The site considered here asks a binder to cover exposed hydrophobic side chains while also accommodating the polar groups and arginines around them. The target is a bacterial NADH:ubiquinone oxidoreductase intermediate-associated protein 30 domain-containing protein, possibly a single domain of it, and the binder is a 65-residue minibinder with three helices. All structures and binding outcomes below are computed, with no experimental measurement behind them.

Target sequence: MVSSRQRYSSRLTVFKSIFILFSIFSVNTSSMVIDNLNDVRANWSAISDQVMGGISEVNFYEMEEDGQKFYRLEGNVSTENNGGFIQSRVGLNIKAKDFNGIRIKVRGNNNEYFVHLRAPRMLPWNYYYAEFYASSDWEIIDIPLSSFKYSRNQNDNLNSKVIRSIGIVAYGKDFSAQLDLANIELY

Starting binder sequence: QPLSPEDQERLERLVAGIREFFRRRGRNVSDESIRQAAREVLEYIQETGGNTEEVLEAFRKELAR

Predicted starting complex, target first:
Amino acid sequence: MVSSRQRYSSRLTVFKSIFILFSIFSVNTSSMVIDNLNDVRANWSAISDQVMGGISEVNFYEMEEDGQKFYRLEGNVSTENNGGFIQSRVGLNIKAKDFNGIRIKVRGNNNEYFVHLRAPRMLPWNYYYAEFYASSDWEIIDIPLSSFKYSRNQNDNLNSKVIRSIGIVAYGKDFSAQLDLANIELY
Amino acid sequence: QPLSPEDQERLERLVAGIREFFRRRGRNVSDESIRQAAREVLEYIQETGGNTEEVLEAFRKELAR
Repeated sequence: MVSSRQRYSSRLTVFKSIFILFSIFSVNTSSMVIDNLNDVRANWSAISDQVMGGISEVNFYEMEEDGQKFYRLEGNVSTENNGGFIQSRVGLNIKAKDFNGIRIKVRGNNNEYFVHLRAPRMLPWNYYYAEFYASSDWEIIDIPLSSFKYSRNQNDNLNSKVIRSIGIVAYGKDFSAQLDLANIELY
Repeated sequence: QPLSPEDQERLERLVAGIREFFRRRGRNVSDESIRQAAREVLEYIQETGGNTEEVLEAFRKELAR
């Protein structure tokens, strides 16, 4: 009888400790709007693979349809000349450890796109990346920071980094890109 | 925003090196694209204090991949 109660009490104590620890980790998340097409605007720069000798063409501009403001990233992506990307990118200065992920409101042309992140003192051709799918309908997509991979064969932990830029990217094949972005934030 | 005289010099060296790399490979790359690439490399040099010629060589090696 006493032995069973002690074991039950020990198991209950461990369970409560695990539950408390799990709750503490859940409570300390931040959020930050990067660009909502309204009162918070970032300075976007359009870039194509022509900086590396490619032939892709990029356009990036603001539009409004049905009362929804958005940016459109569009152009022909060509893998010719070892190219294969277009993007638009904004500078940041935030600690990755303060957030859980990237939240975007997007629609596109039923294709895959990427978010790229860069840290300080990275060579211009290195980045962290995560893929997402953009259907023809407006969707809110959450991309966890833990899902980002590094562009090289090196283990590198994004969580310990400052994020110095975020980009929306069409990459990796010949296609007509069309990606509309109505909101981007950190959650 | 105007660059310092030193950074303007670095930028022009980067432009020249990148232009020559593409010329030798027979690539017809616009002056605008060459300057954009040079600005990306210059930003790295500004952040790290790196040597302009060494970073330009790393960029050339990456372009040759």

In the starting model, the binder's first helix and the following loop meet target M52, G53 and N81. Its second helix runs from target Q50 and V51 to the R121–P124 loop, and its third lies against M52 and W125. Each variant carries one mutation and is compared with the baseline, the best design up to that point.

The first variant changes V to K at position 29, in a binder loop where valine only grazes target Q50 and G53. In short, much worse binding is predicted. No reliable bound structure emerges, so the lysine's contacts are unknown. A long, charged side chain may be hard to accommodate so near the target backbone.

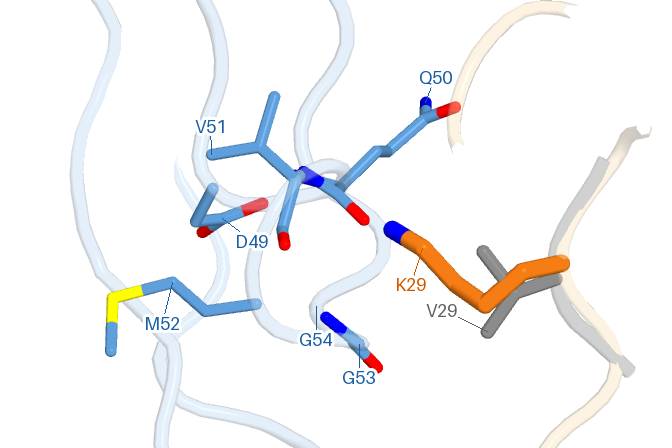
V to K at position 29, overlaid on the earlier pose near target Q50 and G53, with the old side chain gray, the new one orange and target residues blue. In every panel, a dashed line is a polar contact in that particular model; the discussion ignores those that don't recur across predictions.

Binder S33, in the second helix, hydrogen-bonds to target Q50 and rests against it. With S to H at position 33, predicted affinity holds steady. Histidine loses the hydrogen bond but contacts both Q50 and V51, and the added contact may offset the loss.

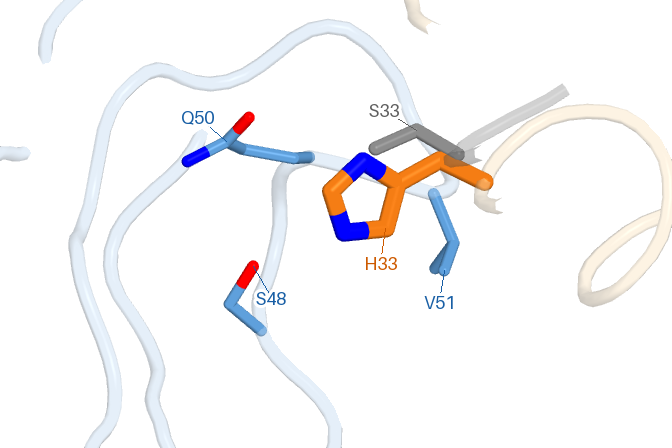
S to H at position 33, with target S48, Q50 and V51.

The same serine and its bond to Q50 are replaced by the mutation S to Q at position 33. Introduced into the baseline, this change severely impairs predicted binding. The complex cannot be modelled with confidence. Size alone is an unlikely cause, since histidine is tolerated, and the result remains unexplained.

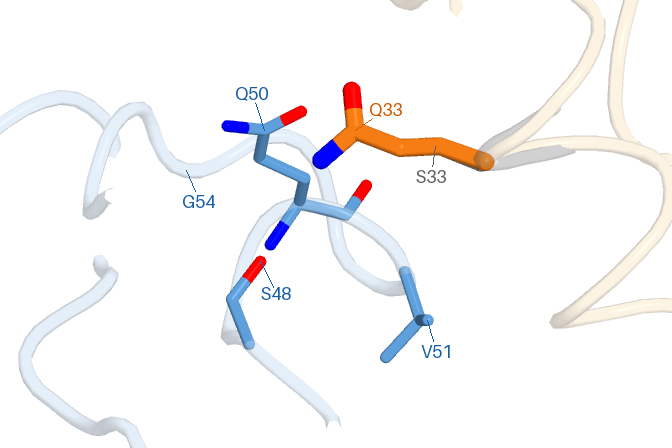
S to Q at position 33, overlaid on the earlier pose near target Q50 and V51.

Binder R27 lies against target N81 from the loop after the first helix. Substituting R to H at position 27 yields a much weaker predicted binder, with no dependable placement on the target. Histidine is shorter and mostly uncharged, so arginine's reach or charge may matter here.

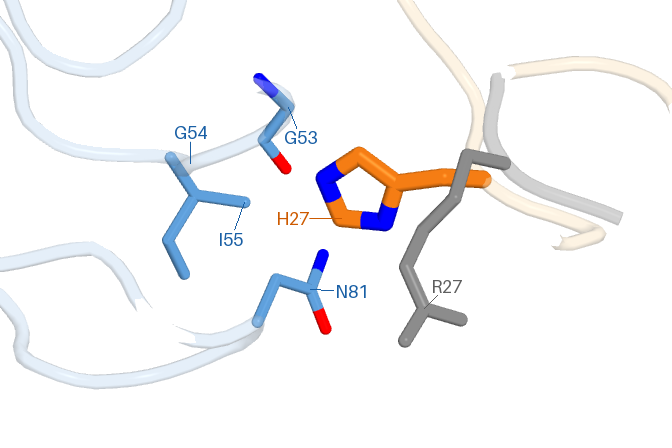
R to H at position 27, overlaid on the earlier pose near target G53 and N81.

In the second helix, binder E40 forms a salt bridge with target R89 and contacts P124. For E to L at position 40, the prediction is greatly enhanced binding, and this variant becomes the baseline. Leucine only brushes V51, R89 and P124, while binder Q36 gains contact with target I47. These light contacts hardly explain so large a gain. One possibility is that stripping water from a carboxylate beside valine and proline costs more than the salt bridge repays.

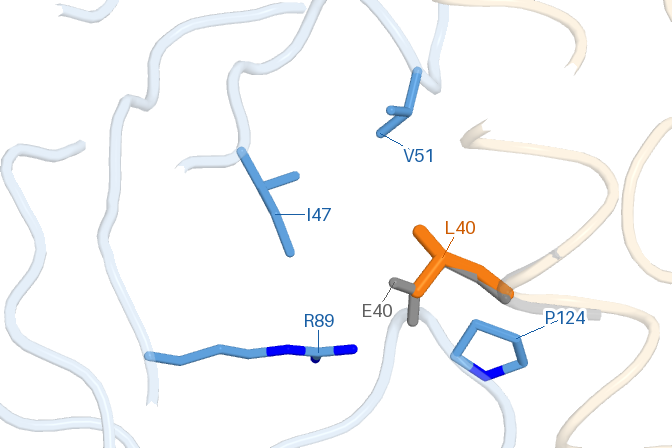
E to L at position 40, with target I47, V51, R89 and P124.

On this baseline, binder S33 still hydrogen-bonds to target Q50. The mutation S to D at position 33 heavily compromises predicted affinity. Aspartate touches Q50 without the bond, and binder Y44 loses contact with target P124. Histidine gives up the same bond without penalty, so the likelier cause is a negative charge placed at the interface without a partner.

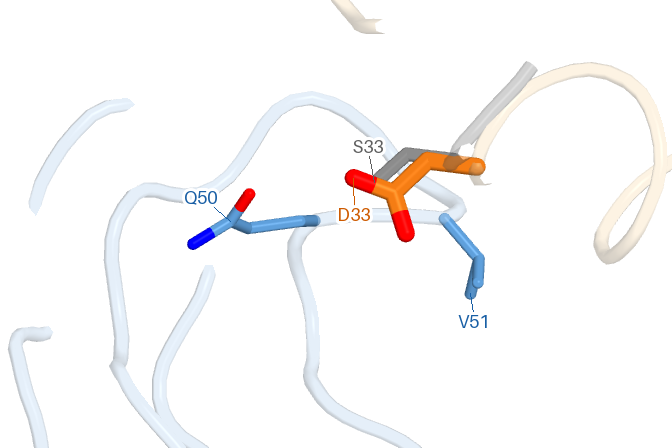
S to D at position 33, with target Q50 and V51.

Binder Y44, in the second helix, lies along target R121, M122, L123 and P124. For Y to W at position 44, the computed result is much worse binding. No trustworthy complex is obtained. The larger indole ring may fit poorly against the loop in this baseline, although no contacts are available to test that reading.

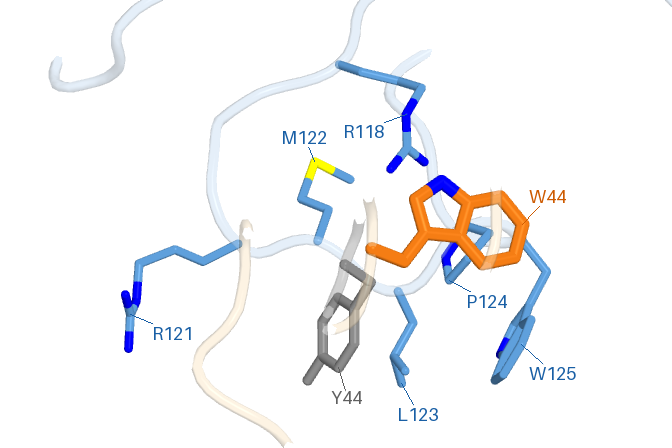
Y to W at position 44, overlaid on the earlier pose along target R121 to W125.

Binder Q36, also in the second helix, now hydrogen-bonds to the backbone of target A46 and contacts I47 and V51. With Q to V at position 36, predicted affinity falls. Valine retains only V51. It has no polar group to offer the backbone and is probably too short to reach I47.

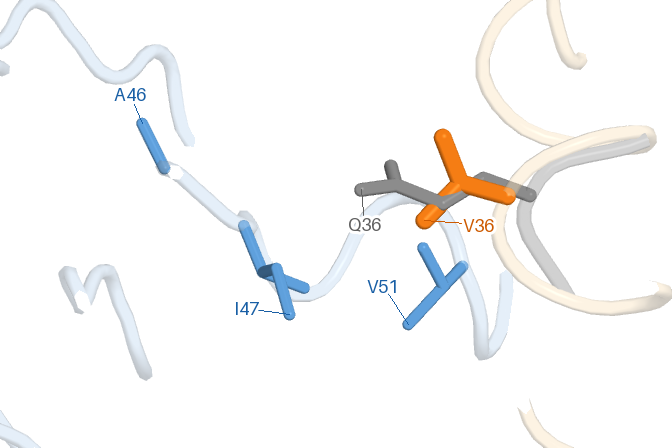
Q to V at position 36, with target A46, I47 and V51.

Further along that helix, binder V41 makes only marginal contact with target P124. Placed in the baseline, V to L at position 41 boosts predicted binding, and it is carried forward alongside L40. Leucine packs against both P124 and W125, while binder Y44 gives up its P124 contact. The extra carbon probably lets the side chain reach nonpolar ring surfaces that valine leaves uncovered.

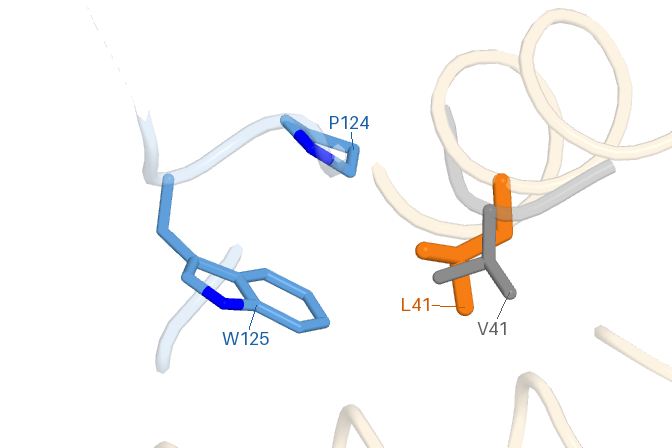
V to L at position 41, with target P124 and W125.

S to H at position 33 is now made in the baseline containing both leucines, again replacing the serine bonded to target Q50. The resulting binder is expected to bind about as well as the baseline. This time histidine keeps both the hydrogen bond and the contact with Q50, while binder Q36 loses I47. Histidine appears acceptable with or without the bond, and serine is retained.

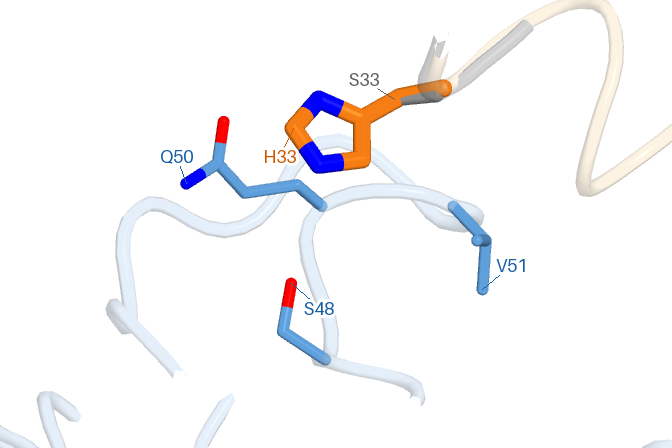
S to H at position 33, with target S48, Q50 and V51.

The binder's C-terminal R65 sits near target R152, which carries the same charge. For R to K at position 65, the prediction is essentially no effect on binding, and arginine stays. The new residue makes a backbone-mediated hydrogen bond with target N82 but remains close to R152. Because the positive charge is preserved, any repulsion presumably persists.

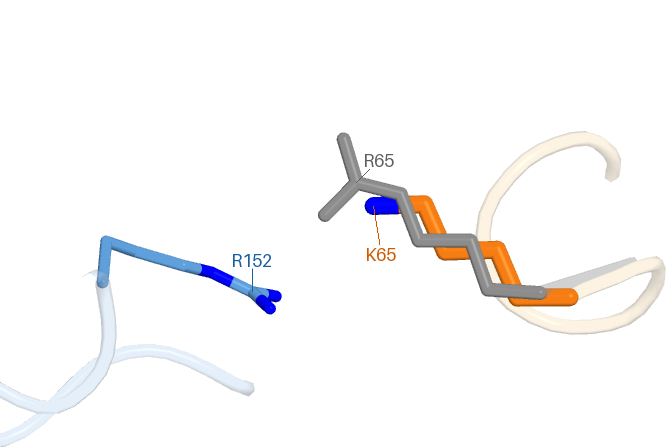
R to K at position 65, with target R152.

Binder F59, in the third helix, contacts target M52 and W125 in the current baseline. The mutation F to V at position 59 sharply reduces predicted affinity. Valine keeps W125 but loses M52, and binder L40 and L41 lose P124 and W125, respectively. The phenyl ring seems both to span the methionine and tryptophan and to support the surrounding hydrophobic cluster.

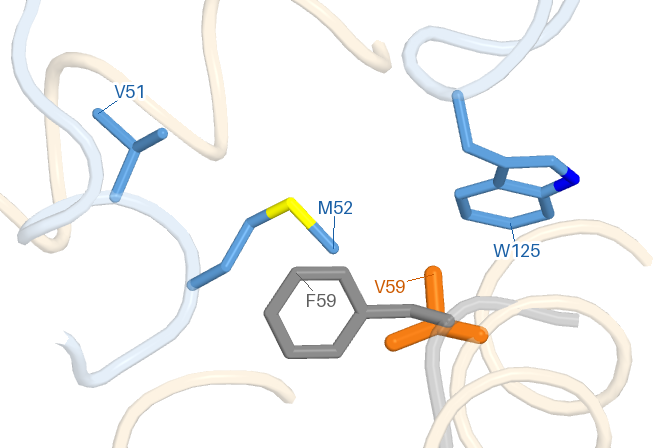
F to V at position 59, with target V51, M52 and W125.

Q to H at position 36 replaces the glutamine that bonds to the target A46 backbone and contacts I47 and V51. The computed outcome is worse binding. Histidine keeps both nonpolar contacts but lacks the hydrogen bond. Binder E43 also loses a salt bridge that it makes with target R89 in the baseline, and F59 loses M52. Covering I47 and V51 thus appears insufficient without the backbone bond.

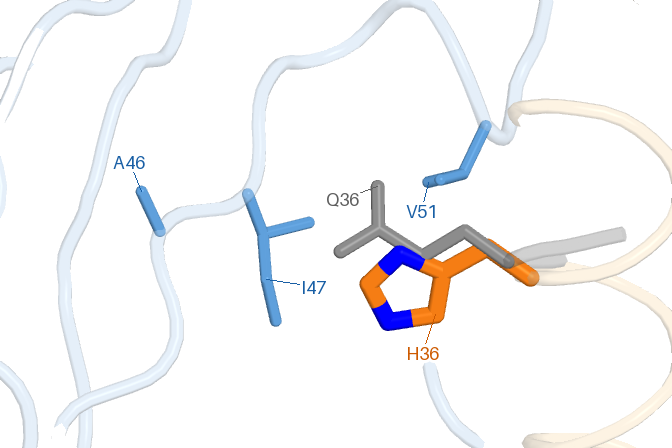
Q to H at position 36, with target A46, I47 and V51.

R to E at position 27 reverses the charge of the binder residue resting on target N81. Predicted affinity for the target drops. Glutamate leaves N81 and only skims G53, and binder F59 loses M52. Both replacements tried here are shorter than arginine and lack its full positive charge, so either property could be responsible.

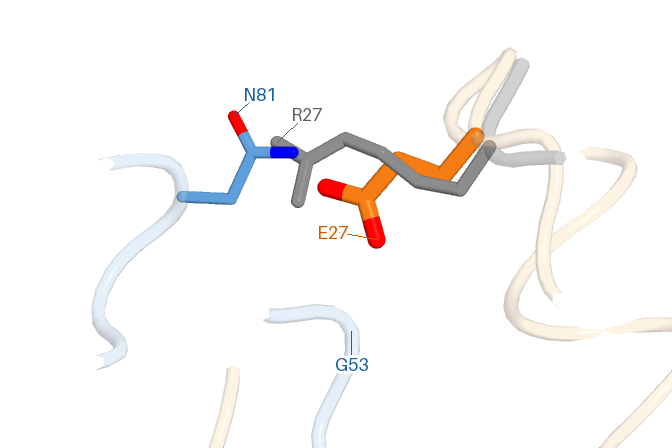
R to E at position 27, with target G53 and N81.

Y to W at position 44 is repeated in the present baseline, where the tyrosine contacts target R121, M122 and L123. Here the change leaves predicted binding about the same, and tyrosine is kept. Tryptophan hydrogen-bonds to the R121 backbone and contacts L123, perhaps compensating for its reduced packing. The earlier baseline differs only in having valine at position 41, which suggests that tolerance of tryptophan depends on this neighbour, although the earlier result lacks a reliable structure.

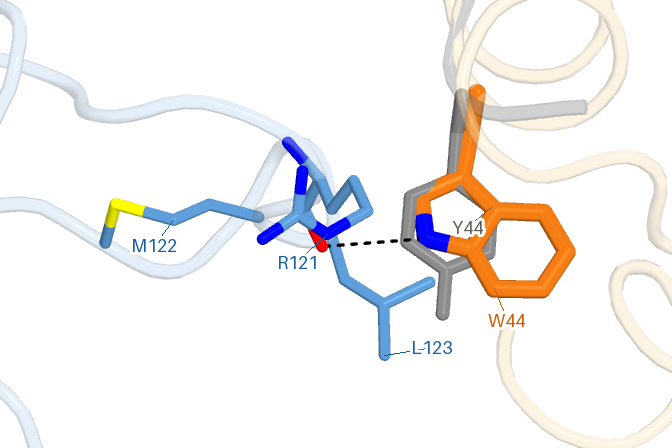
Y to W at position 44, with target R121, M122 and L123.

Q to E at position 36 keeps the shape of the side chain that meets target A46, I47 and V51, but exchanges its amide for a carboxylate. The substitution gives a weaker predicted binder. Glutamate touches only V51, and binder F59 loses M52. Valine, histidine and glutamate all forfeit the A46 bond, consistent with glutamine donating a hydrogen bond to a backbone carbonyl at a suitable distance.

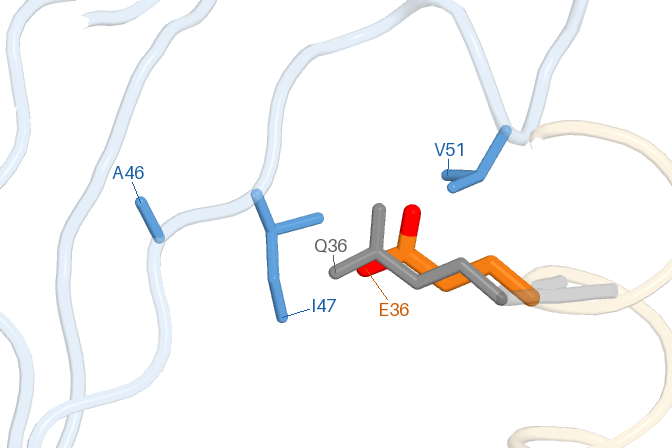
Q to E at position 36, with target A46, I47 and V51.

Binder F22, in the first helix, lies over target M52 and G53. For F to I at position 22, the prediction is greatly reduced binding. Isoleucine makes only faint contact with Q50 and G53, and a new contact between binder V29 and Q50 does not make up the difference. Glycine leaves the target backbone exposed, and a flat ring probably covers it better than a shorter, branched side chain.

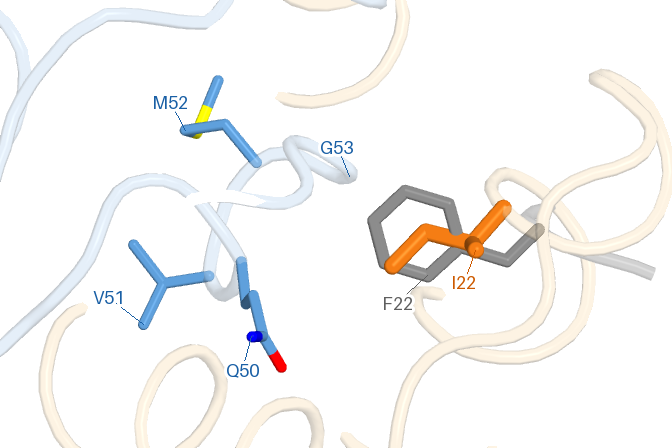
F to I at position 22, with target Q50, M52 and G53.

The best design overall carries E to L at position 40 and V to L at position 41. It is predicted to bind far better than the starting design, and its interface is modelled with confidence.

Final binder sequence: QPLSPEDQERLERLVAGIREFFRRRGRNVSDESIRQAARLLLEYIQETGGNTEEVLEAFRKELAR

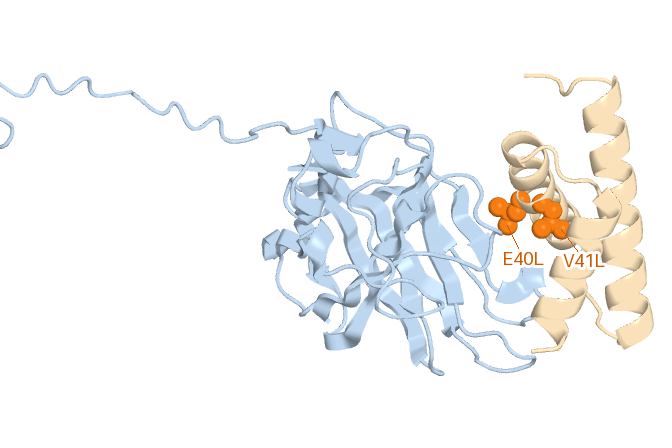
The whole final complex, with the target pale blue, the binder pale orange and the side chains that differ from the start as orange spheres.

The predictions favor a hydrophobic centre over target V51, M52, P124 and W125. Leucine suits binder position 40, which contacts V51 and P124 in the final model, and position 41, which reaches P124 and W125. Phenylalanine is preferred over the smaller branched residues tried at positions 22 and 59. Tyrosine at position 44 covers the R121–L123 stretch, with tryptophan tolerated only alongside L41.

Around this centre, the predictions favor glutamine at binder position 36 for the target A46 backbone, serine or histidine at position 33 for Q50, and arginine at position 27 for N81. Binder E43, E47 and E62 pair with target R89, R164 and R152, respectively, although their individual contributions are untested, and position 65 accepts arginine or lysine. The models disfavor acidic residues at binder positions 27, 33, 36 and 40, lysine at 29, glutamine at 33, histidine at 27, and valine or histidine at 36.